# Tuning a nanobody against a bacterial ribonuclease P protein

A proline sits between a serine-bearing loop and an acidic strand on the protein component of bacterial ribonuclease P, an enzyme that processes transfer RNA. This patch and the nearby end of the chain form the site for our binder, a nanobody.

Target sequence: MLAKDIKLSRKDNIREIIEKGTEIRSSYFVIKISPSDSDHTKFAVVVSSKISKKAVERNKLRRRIYEIIRLNLNKFSIEPAEKIVILTRSRAISASYKTLENELIKIL

Starting nanobody: EVQLVESGGGLVQAGGSLGLSCSASGLTLRIKVMGWYRQAPGKQREFVARIRRQGVIKYADTVKGRFTISRDNAKNTVYLQMNSLKPEDTAVYYCSSELGLGLKYWGQGTLVTVSS

The predicted pose of the binder on its target:
């Protein structure tokens, strides 16, 4: 059960967003953005196995990034709605919460 | 703070074209998104188009294929080329900018009147 409807679903063609979306690259993330017809912006967070072979670590980072997104929605420039895929880069695993938060606020 | 000045509004015949521009000043390096909204008399302000600094564009369905948004990041200026204008496009057009952190700035608006 989702506490808030901020996550992209299978209906949103996440692969197509990754392949065709407009790219914003930073030290911690590669972000892919496509337009959306929905009533609000939705996100997917992808943590590659190349960043960590331990699923527990990848899931922890993924949950942290979603928490950052949820707590900072009102600081992002995401209206009207977009579909956003956040791909983590290797530096993200060792970055502090505050560093990742600041980077996402700067980008989004 | 950001200040926005629109220009280019006026009277145009249905089927015609008109170009709007909006220049930003102030904290322009922090501007993430620029856009256009419009408000017809007695109606709510509605979204027209937006463009991110990185070039991601969105249009309202009612203007797709007729309007083109562009931006010159070096000049901190956003443009709206309006073609195939209809009387229902008549409105005050407002420029917007978003810096993030909930900071959104508006211009004072420029009137576009499309006569039949």
């Amino acid at each position: 059960m989702l506490a808030k409807d901020i996550k992209l679903s299978r209906k949103d063609n996440i692969r197509e967003i990754i392949e065709k979306g407009t790219e914003i690259r930073s030290s911690y993330f590669v972000i892919k953005i496509s337009p959306s017809d929905s009533d609000h912006t939705k996100f997917a967070v992808v943590v590659s196995s190349k960043i960590s072979k331990k699923a527990v670590e990848r899931n922890k980072l993924r949950r942290r990034i979603y928490e950052i997104i949820r707590l900072n929605l009102n600081k992002f420039s995401i209206e009207p709605a977009e579909k956003i895929v956040i791909l983590t880069r290797s530096r993200a695993i060792s970055a502090s919460y505050k560093t990742l938060e600041n980077e996402l606020i700067k980008i989004l | 703070e950001v200040q926005l000045v629109e220009s280019g509004g006026g009277l145009v015949q249905a089927g015609g074209s008109l170009g709007l521009s909006c220049s930003a000043s102030g904290l322009t390096l922090r501007i993430k998104v620029m856009g256009w909204y419009r408000q017809a008399p007695g109606k709510q302000r509605e979204f027209v188009a937006r463009i991110r600094r990185q070039g991601v564009i969105k249009y309202a369905d009612t203007v797709k294929g007729r309007f083109t948004i562009s931006r010159d990041n070096a000049k901190n200026t956003v443009y709206l080329q309006m073609n195939s204008l209809k009387p229902e496009d008549t409105a005050v057009y407002y420029c917007s900018s978003e810096l993030g952190l909930g900071l959104k700035y508006w211009g004072q608006g420029t009137l576009v009147t499309v006569s039949s």

Every structure here is computed, and each verdict on binding comes from scoring those models rather than from an experiment. Numbering is sequential along each chain, not an antibody scheme.

The nanobody starts with CDR1 near the target's last helix, CDR2 across the loop and strands, and CDR3 beside target Lys75 and Ser77. Each step mutates the baseline, the best design so far. Mutated positions always belong to the nanobody.

## Step 1: Leu101→Gly

Does CDR3 need this leucine?

Prediction: The mutation is tolerated, and the baseline stays. Glycine gives up packing against target Lys75 and Ile105 but keeps the backbone hydrogen bond to Lys75, suggesting that the side chain adds little.

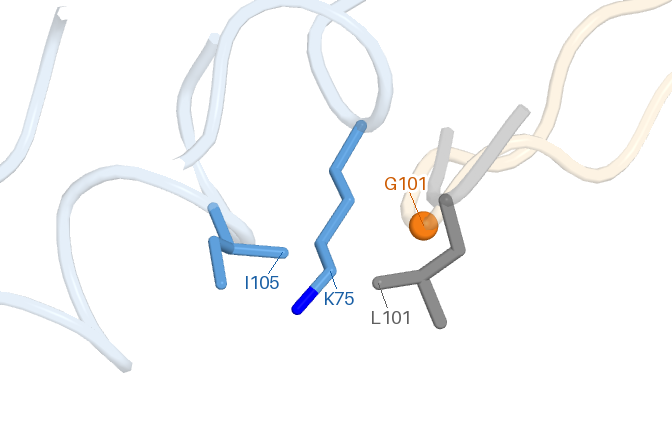
Leu101→Gly beside target Lys75 and Ile105, with the old side chain gray, the new one orange and target residues blue. These views use one predicted model apiece and draw its polar contacts as dashes; the description keeps to bonds found in a majority of the models.

## Step 2: Val33→Tyr/Gln54→Arg

What do larger side chains do in CDR1 and CDR2?

Prediction: The pair ranks worse and is dropped. Val33 only grazes target Ser77, while Gln54 rests on Ile24. The variant has no reliable pose, so its contacts cannot explain the result.

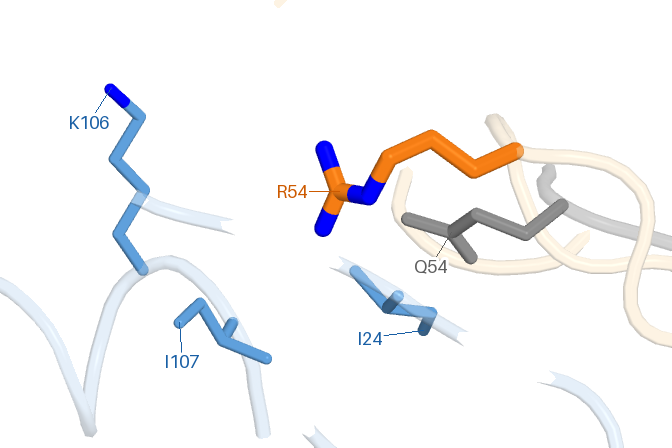
Gln54→Arg with target Ile24, Lys106 and Ile107.

## Step 3: Lys32→Glu

What follows a charge reversal in CDR1?

Prediction: Predicted affinity is lower, so lysine stays. It hydrogen-bonds to the backbone of target Ile105 and packs on Lys106 and Leu108. The variant's placement is uncertain, but glutamate plausibly fails to replace lysine as a donor to backbone oxygens.

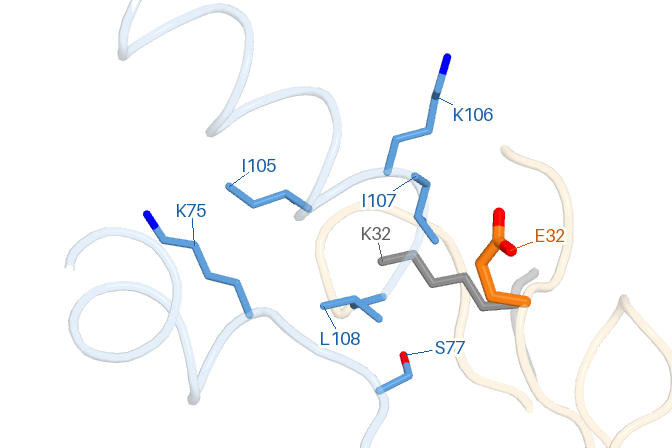
Lys32→Glu, laid onto the earlier pose, near target Ile105, Lys106 and Leu108.

## Step 4: Val56→Gln/Gly102→Gln

How do glutamines fare in CDR2 and CDR3?

Prediction: This variant scores below the baseline and is discarded. Val56 packs on target Thr22 and Ile33, while Gly102 skims Asn74 and Lys75. A polar group may suit the valine's patch poorly, but no dependable pose emerges and either mutation could be responsible.

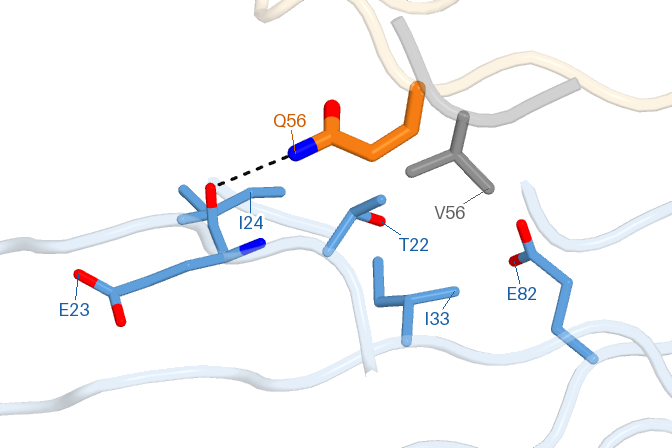
Val56→Gln with target Thr22, Ile24 and Ile33.

## Step 5: Arg50→Leu/Gly102→Arg

What if CDR2 loses an arginine and CDR3 gains one?

Prediction: The combination is damaging in the model and is set aside. Arg50 hydrogen-bonds to the backbone of target Ser77 and Glu79, which a leucine side chain cannot do. With no trustworthy pose and Gly102 also changed, that explanation remains tentative.

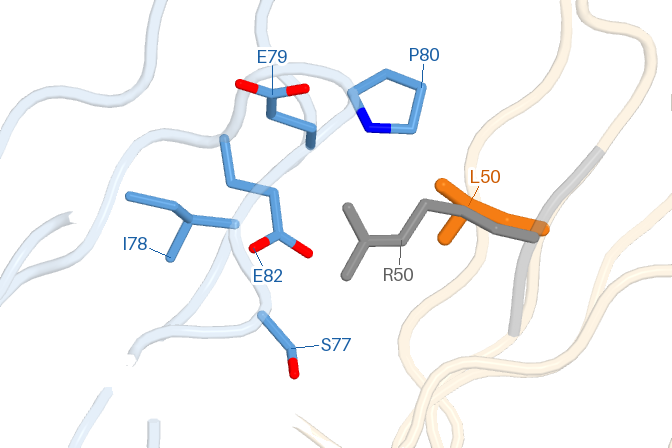
Arg50→Leu beside target Ser77, Glu79 and Pro80.

## Step 6: Arg50→Lys/Lys58→Leu

How does CDR2 respond to a smaller cation and a hydrophobic neighbor?

Prediction: Predicted affinity is higher, and this becomes the baseline. Lys50 keeps the backbone bonds to target Ser77 and Glu79, adding a hydrogen bond to the Ser77 side chain and a salt bridge with Glu82. Leu58 gives up lysine's backbone bonds to Ser36 and Ala81 and packs on Pro35, Pro80 and Glu82.

Elsewhere, nanobody Lys32 and Arg52 gain bonds to the target backbone, while Val56 leaves target Ile33 and Leu101 loses its backbone bond. Both new side chains look well matched, though neither can claim the gain alone.

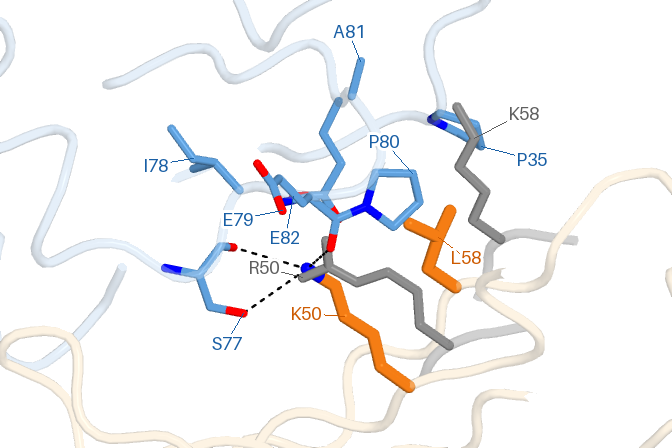
Arg50→Lys/Lys58→Leu with target Pro35, Ser77, Glu79, Pro80 and Glu82.

## Step 7: Lys50→His

Can histidine take this CDR2 position?

Prediction: It ranks far worse, and lysine is retained. His50 merely brushes target Glu79, Pro80 and Glu82, losing the hydrogen bonds and salt bridge. Nanobody Glu98 also loses its bond to Ser77. Histidine, shorter and mostly neutral, probably lacks the necessary reach and charge.

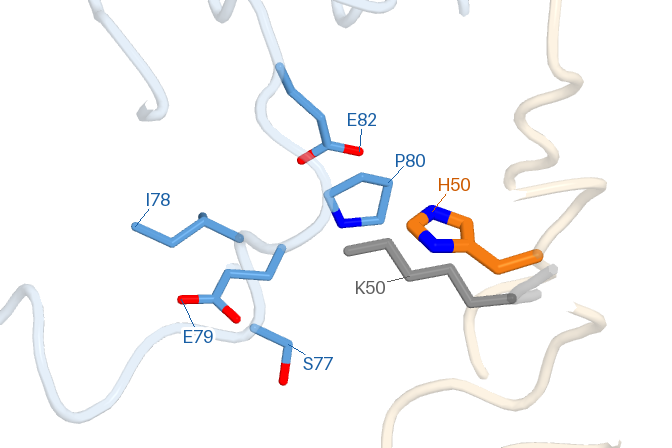
Lys50→His near target Ser77, Glu79 and Glu82.

## Step 8: Leu101→Glu/Leu103→Gly

What happens when CDR3 sheds both leucines?

Prediction: The design scores above the baseline and replaces it. Leu101 packs on target Lys75, whereas glutamate hardly touches it, and position 103 makes no lasting contact in either form. The contacts do not explain the gain.

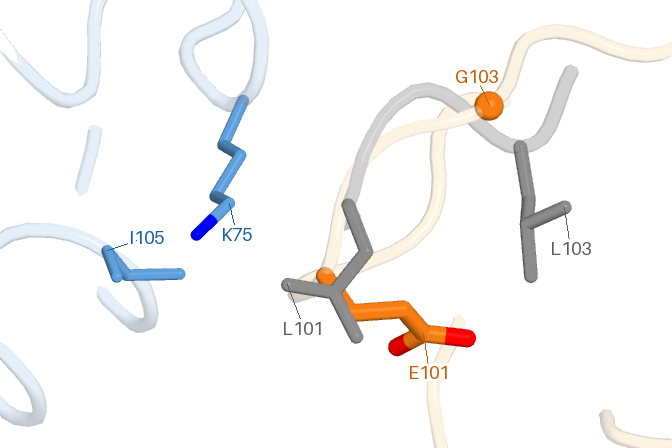
Leu101→Glu/Leu103→Gly with target Lys75 and Ile105.

## Step 9: Leu58→Gln/Gly102→Tyr

What do an amide in CDR2 and an aromatic ring in CDR3 bring?

Prediction: Predicted affinity is much lower, and neither is kept. Gln58 only skims target Pro35, Pro80 and Glu82, where leucine packs, and Tyr102 finds no steady partner. Nanobody Lys32, Lys50 and Arg52 also lose contacts. Lost packing on the prolines is a plausible cause, though tyrosine may contribute.

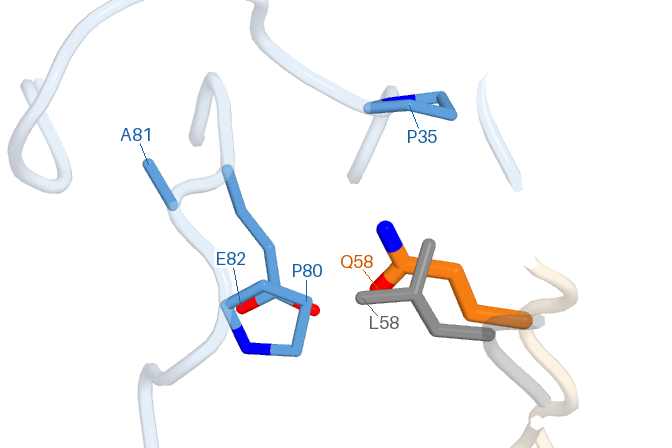
Leu58→Gln beside target Pro35, Pro80 and Glu82.

## Step 10: Lys32→Ser/Val33→His

Can CDR1 redistribute its bulk?

Prediction: The pair ranks far below the baseline, which stands. Ser32 loses lysine's backbone bonds to target Lys75 and Ile105 and its packing on Leu108, probably because it is too short. His33 packs on Ser77, and nanobody Arg53 and Gln54 gain backbone bonds as Arg52 loses its bond to Ile107. These additions apparently do not compensate.

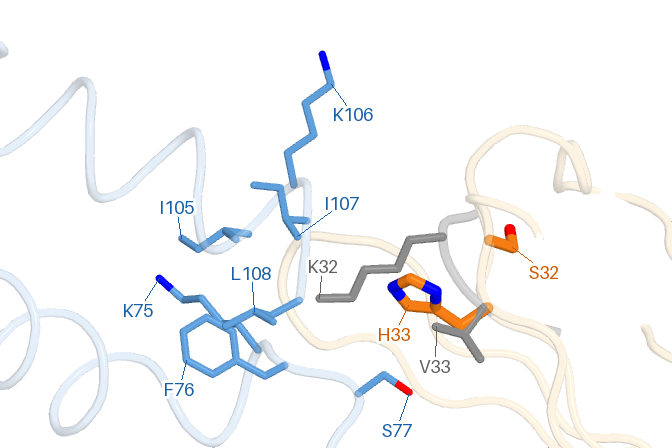
Lys32→Ser/Val33→His with target Lys75, Ser77, Ile105 and Leu108.

## Step 11: Arg52→Met

Will a long, uncharged side chain serve here in CDR2?

Prediction: Methionine is predicted to be highly damaging, so arginine stays. Arg52 packs on target Ile33, forms a salt bridge with Glu82 and bonds to the backbone of Ser77, Ile107 and Leu108. The variant cannot be placed with confidence, but methionine could at best mimic the packing.

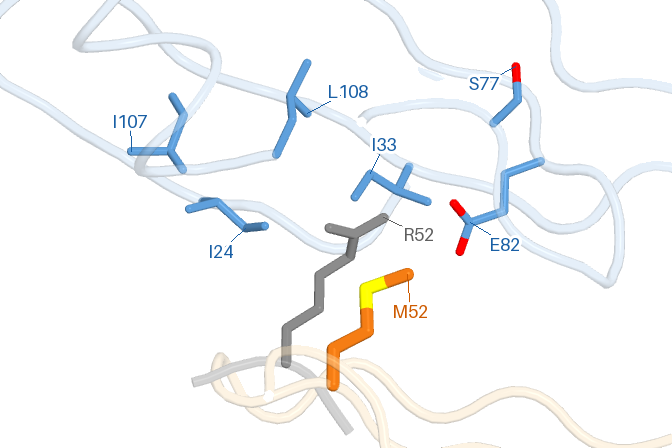
Arg52→Met among target Ile33, Ser77, Glu82, Ile107 and Leu108.

## Step 12: Lys32→Arg/Gly100→Asn

How does another cation in CDR1 combine with an amide in CDR3?

Prediction: The variant scores far lower and is dropped. Arg32 keeps the backbone bond to target Lys75, trades that to Ile105 for Leu108 and adds packing on Phe76. Asn100, like glycine, scarcely touches the target. Nanobody Arg52 loses its contacts with Ile33 and Ile107, hinting at a disturbed fit that cannot be pinned on either mutation.

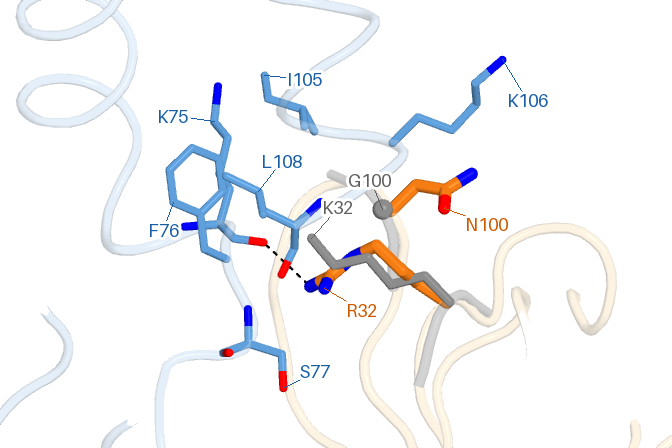
Lys32→Arg/Gly100→Asn with target Lys75, Phe76, Ile105 and Leu108.

## Step 13: Gly100→Ile

What does a branched hydrophobe do in CDR3?

Prediction: Isoleucine is predicted to be advantageous and joins the baseline. Where glycine just grazes target Lys75 and Ile105, Ile100 packs on Lys106. Lysine's hydrocarbon stem offers a nonpolar surface, which may explain the gain.

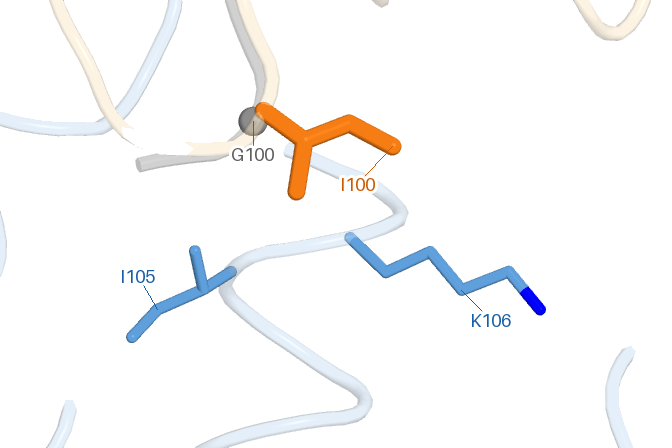
Gly100→Ile beside target Ile105 and Lys106.

## Step 14: Leu58→Glu

How does an acid fare at this CDR2 position?

Prediction: It ranks much worse, leaving leucine in place. Glu58 still packs on target Pro35 but loses the packing on Pro80 and brings its negative charge close to Glu82. Repulsion probably compounds the poorer fit.

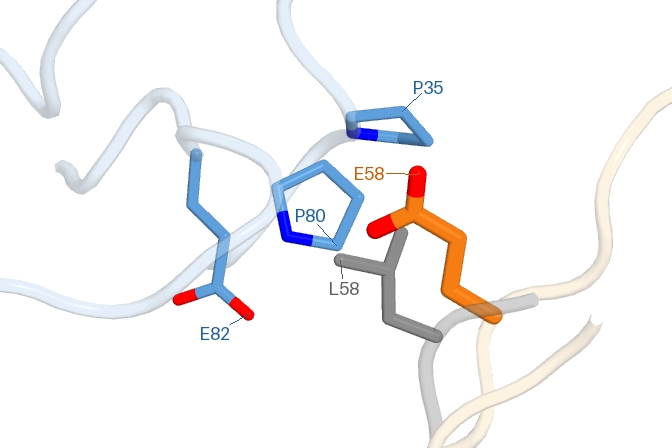
Leu58→Glu with target Pro35, Pro80 and Glu82.

## Step 15: Lys50→Arg/Ile100→Gly

What happens when these positions return to their starting residues?

Prediction: Predicted affinity is far lower, and the baseline holds. Arg50 retains the salt bridge to target Glu82 and the Ser77 backbone bond, but not the bonds to Glu79 or the Ser77 side chain. Gly100 loses Lys106, and nanobody Arg52 and Glu98 lose packing. Step 13 suggests that glycine costs something, while arginine's share is not isolated.

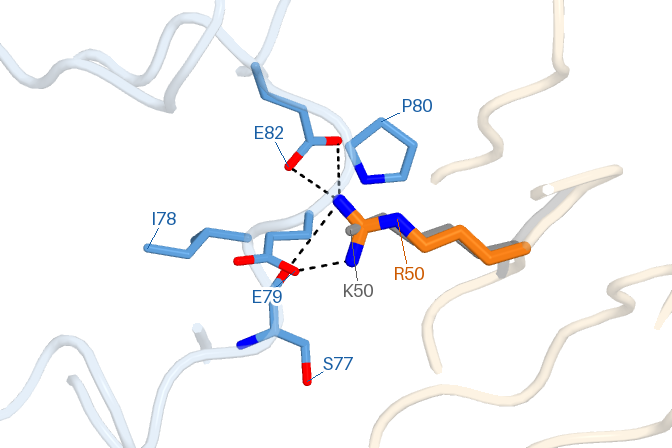
Lys50→Arg near target Ser77, Glu79 and Glu82.

## Step 16: Glu98→Asp

Does the length of this CDR3 acid matter?

Prediction: The variant ranks about level, so glutamate stays. Asp98 likewise packs on and hydrogen-bonds to target Ser77. Nanobody Lys50 loses its bond to that serine's side chain at no evident cost.

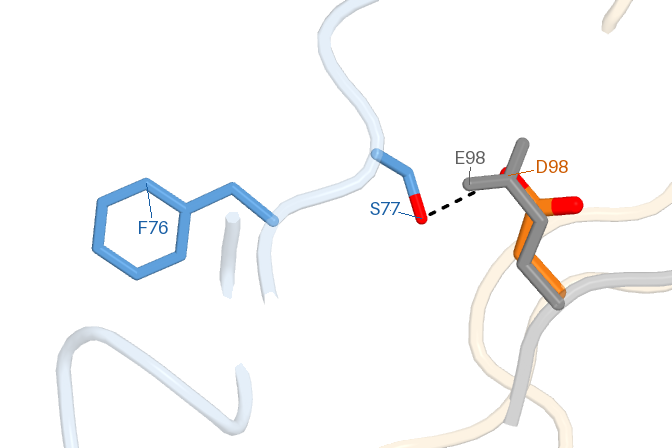
Glu98→Asp beside target Phe76 and Ser77.

## Step 17: Ile57→Ala/Glu98→Leu

What about a smaller residue in CDR2 and a nonpolar one in CDR3?

Prediction: The pair is tolerated but not carried forward. Position 57 has no stable target contact either way. Leu98 keeps the packing on target Ser77 without the hydrogen bond, suggesting that this bond is dispensable.

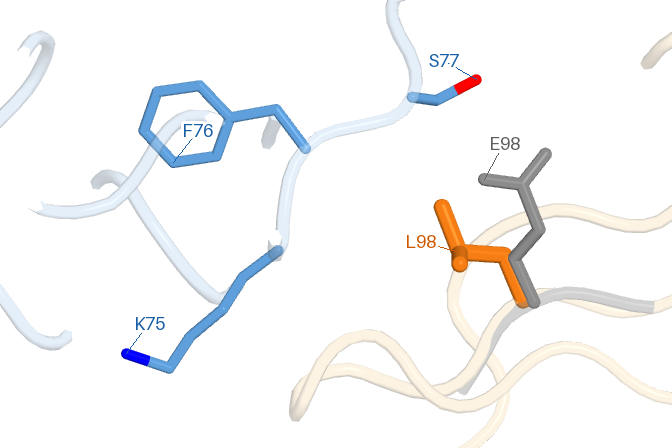
Glu98→Leu with target Lys75, Phe76 and Ser77.

## Step 18: Val56→Ile/Leu58→Ile

Are CDR2's aliphatic side chains interchangeable?

Prediction: The isoleucines score below the baseline and are not kept. Ile56 holds target Thr22 and Ile24 but loses Ile33, as does nanobody Arg52. Ile58 leaves Pro35 and hardly reaches Pro80 or Glu82. Shape seems to matter alongside hydrophobicity, though the two effects are not separated.

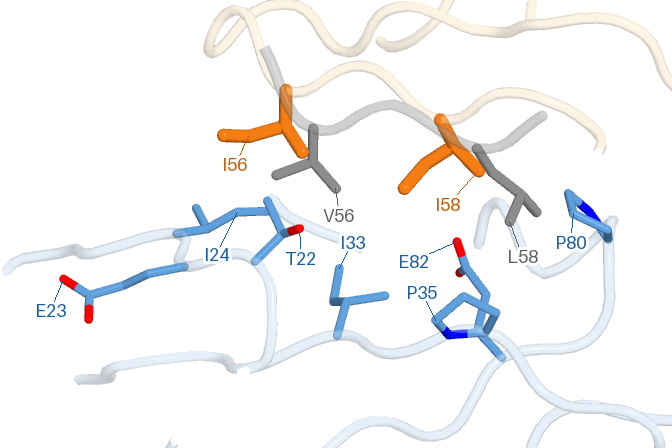
Val56→Ile/Leu58→Ile with target Thr22, Ile24, Ile33, Pro35 and Pro80.

## The resulting design

The best design comes from step 13 and carries Arg50→Lys/Lys58→Leu/Gly100→Ile/Leu101→Glu/Leu103→Gly. It ranks far better than the start, with a confidently predicted interface.

Final nanobody: EVQLVESGGGLVQAGGSLGLSCSASGLTLRIKVMGWYRQAPGKQREFVAKIRRQGVILYADTVKGRFTISRDNAKNTVYLQMNSLKPEDTAVYYCSSELIEGGKYWGQGTLVTVSS

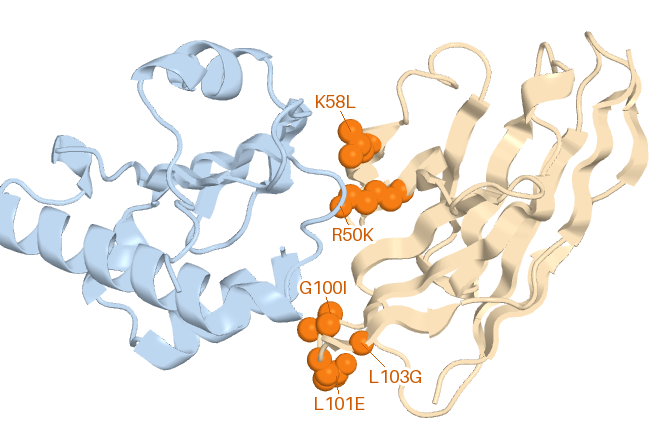
The final complex, with the target pale blue, the nanobody pale orange and side chains that differ from the start as orange spheres.

## What this target wants

The predictions favor long, positively charged hydrogen-bond donors at three nanobody positions. Lys50 and Arg52 pair with target Glu82 and bond to the backbone around Ser77, with Arg52 also reaching the chain's end. Lys32 bonds to the backbone of target Lys75 and Ile105.

Around these, the models favor fitted hydrophobic packing: Leu58 on target Pro35 and Pro80, Val56 on Thr22, Ile24 and Ile33, and Ile100 on Lys106. Framework Phe47 also rests on Pro80, but is never varied. Nanobody positions 57, 98 and 101 appear more forgiving.

The predictions argue against removing or reversing the charge at 32, 50 or 52, and against an acid at 58, next to target Glu82. Even conservative swaps at 32, 50, 56 and 58 deserve caution, since they appear in pairs that rank worse.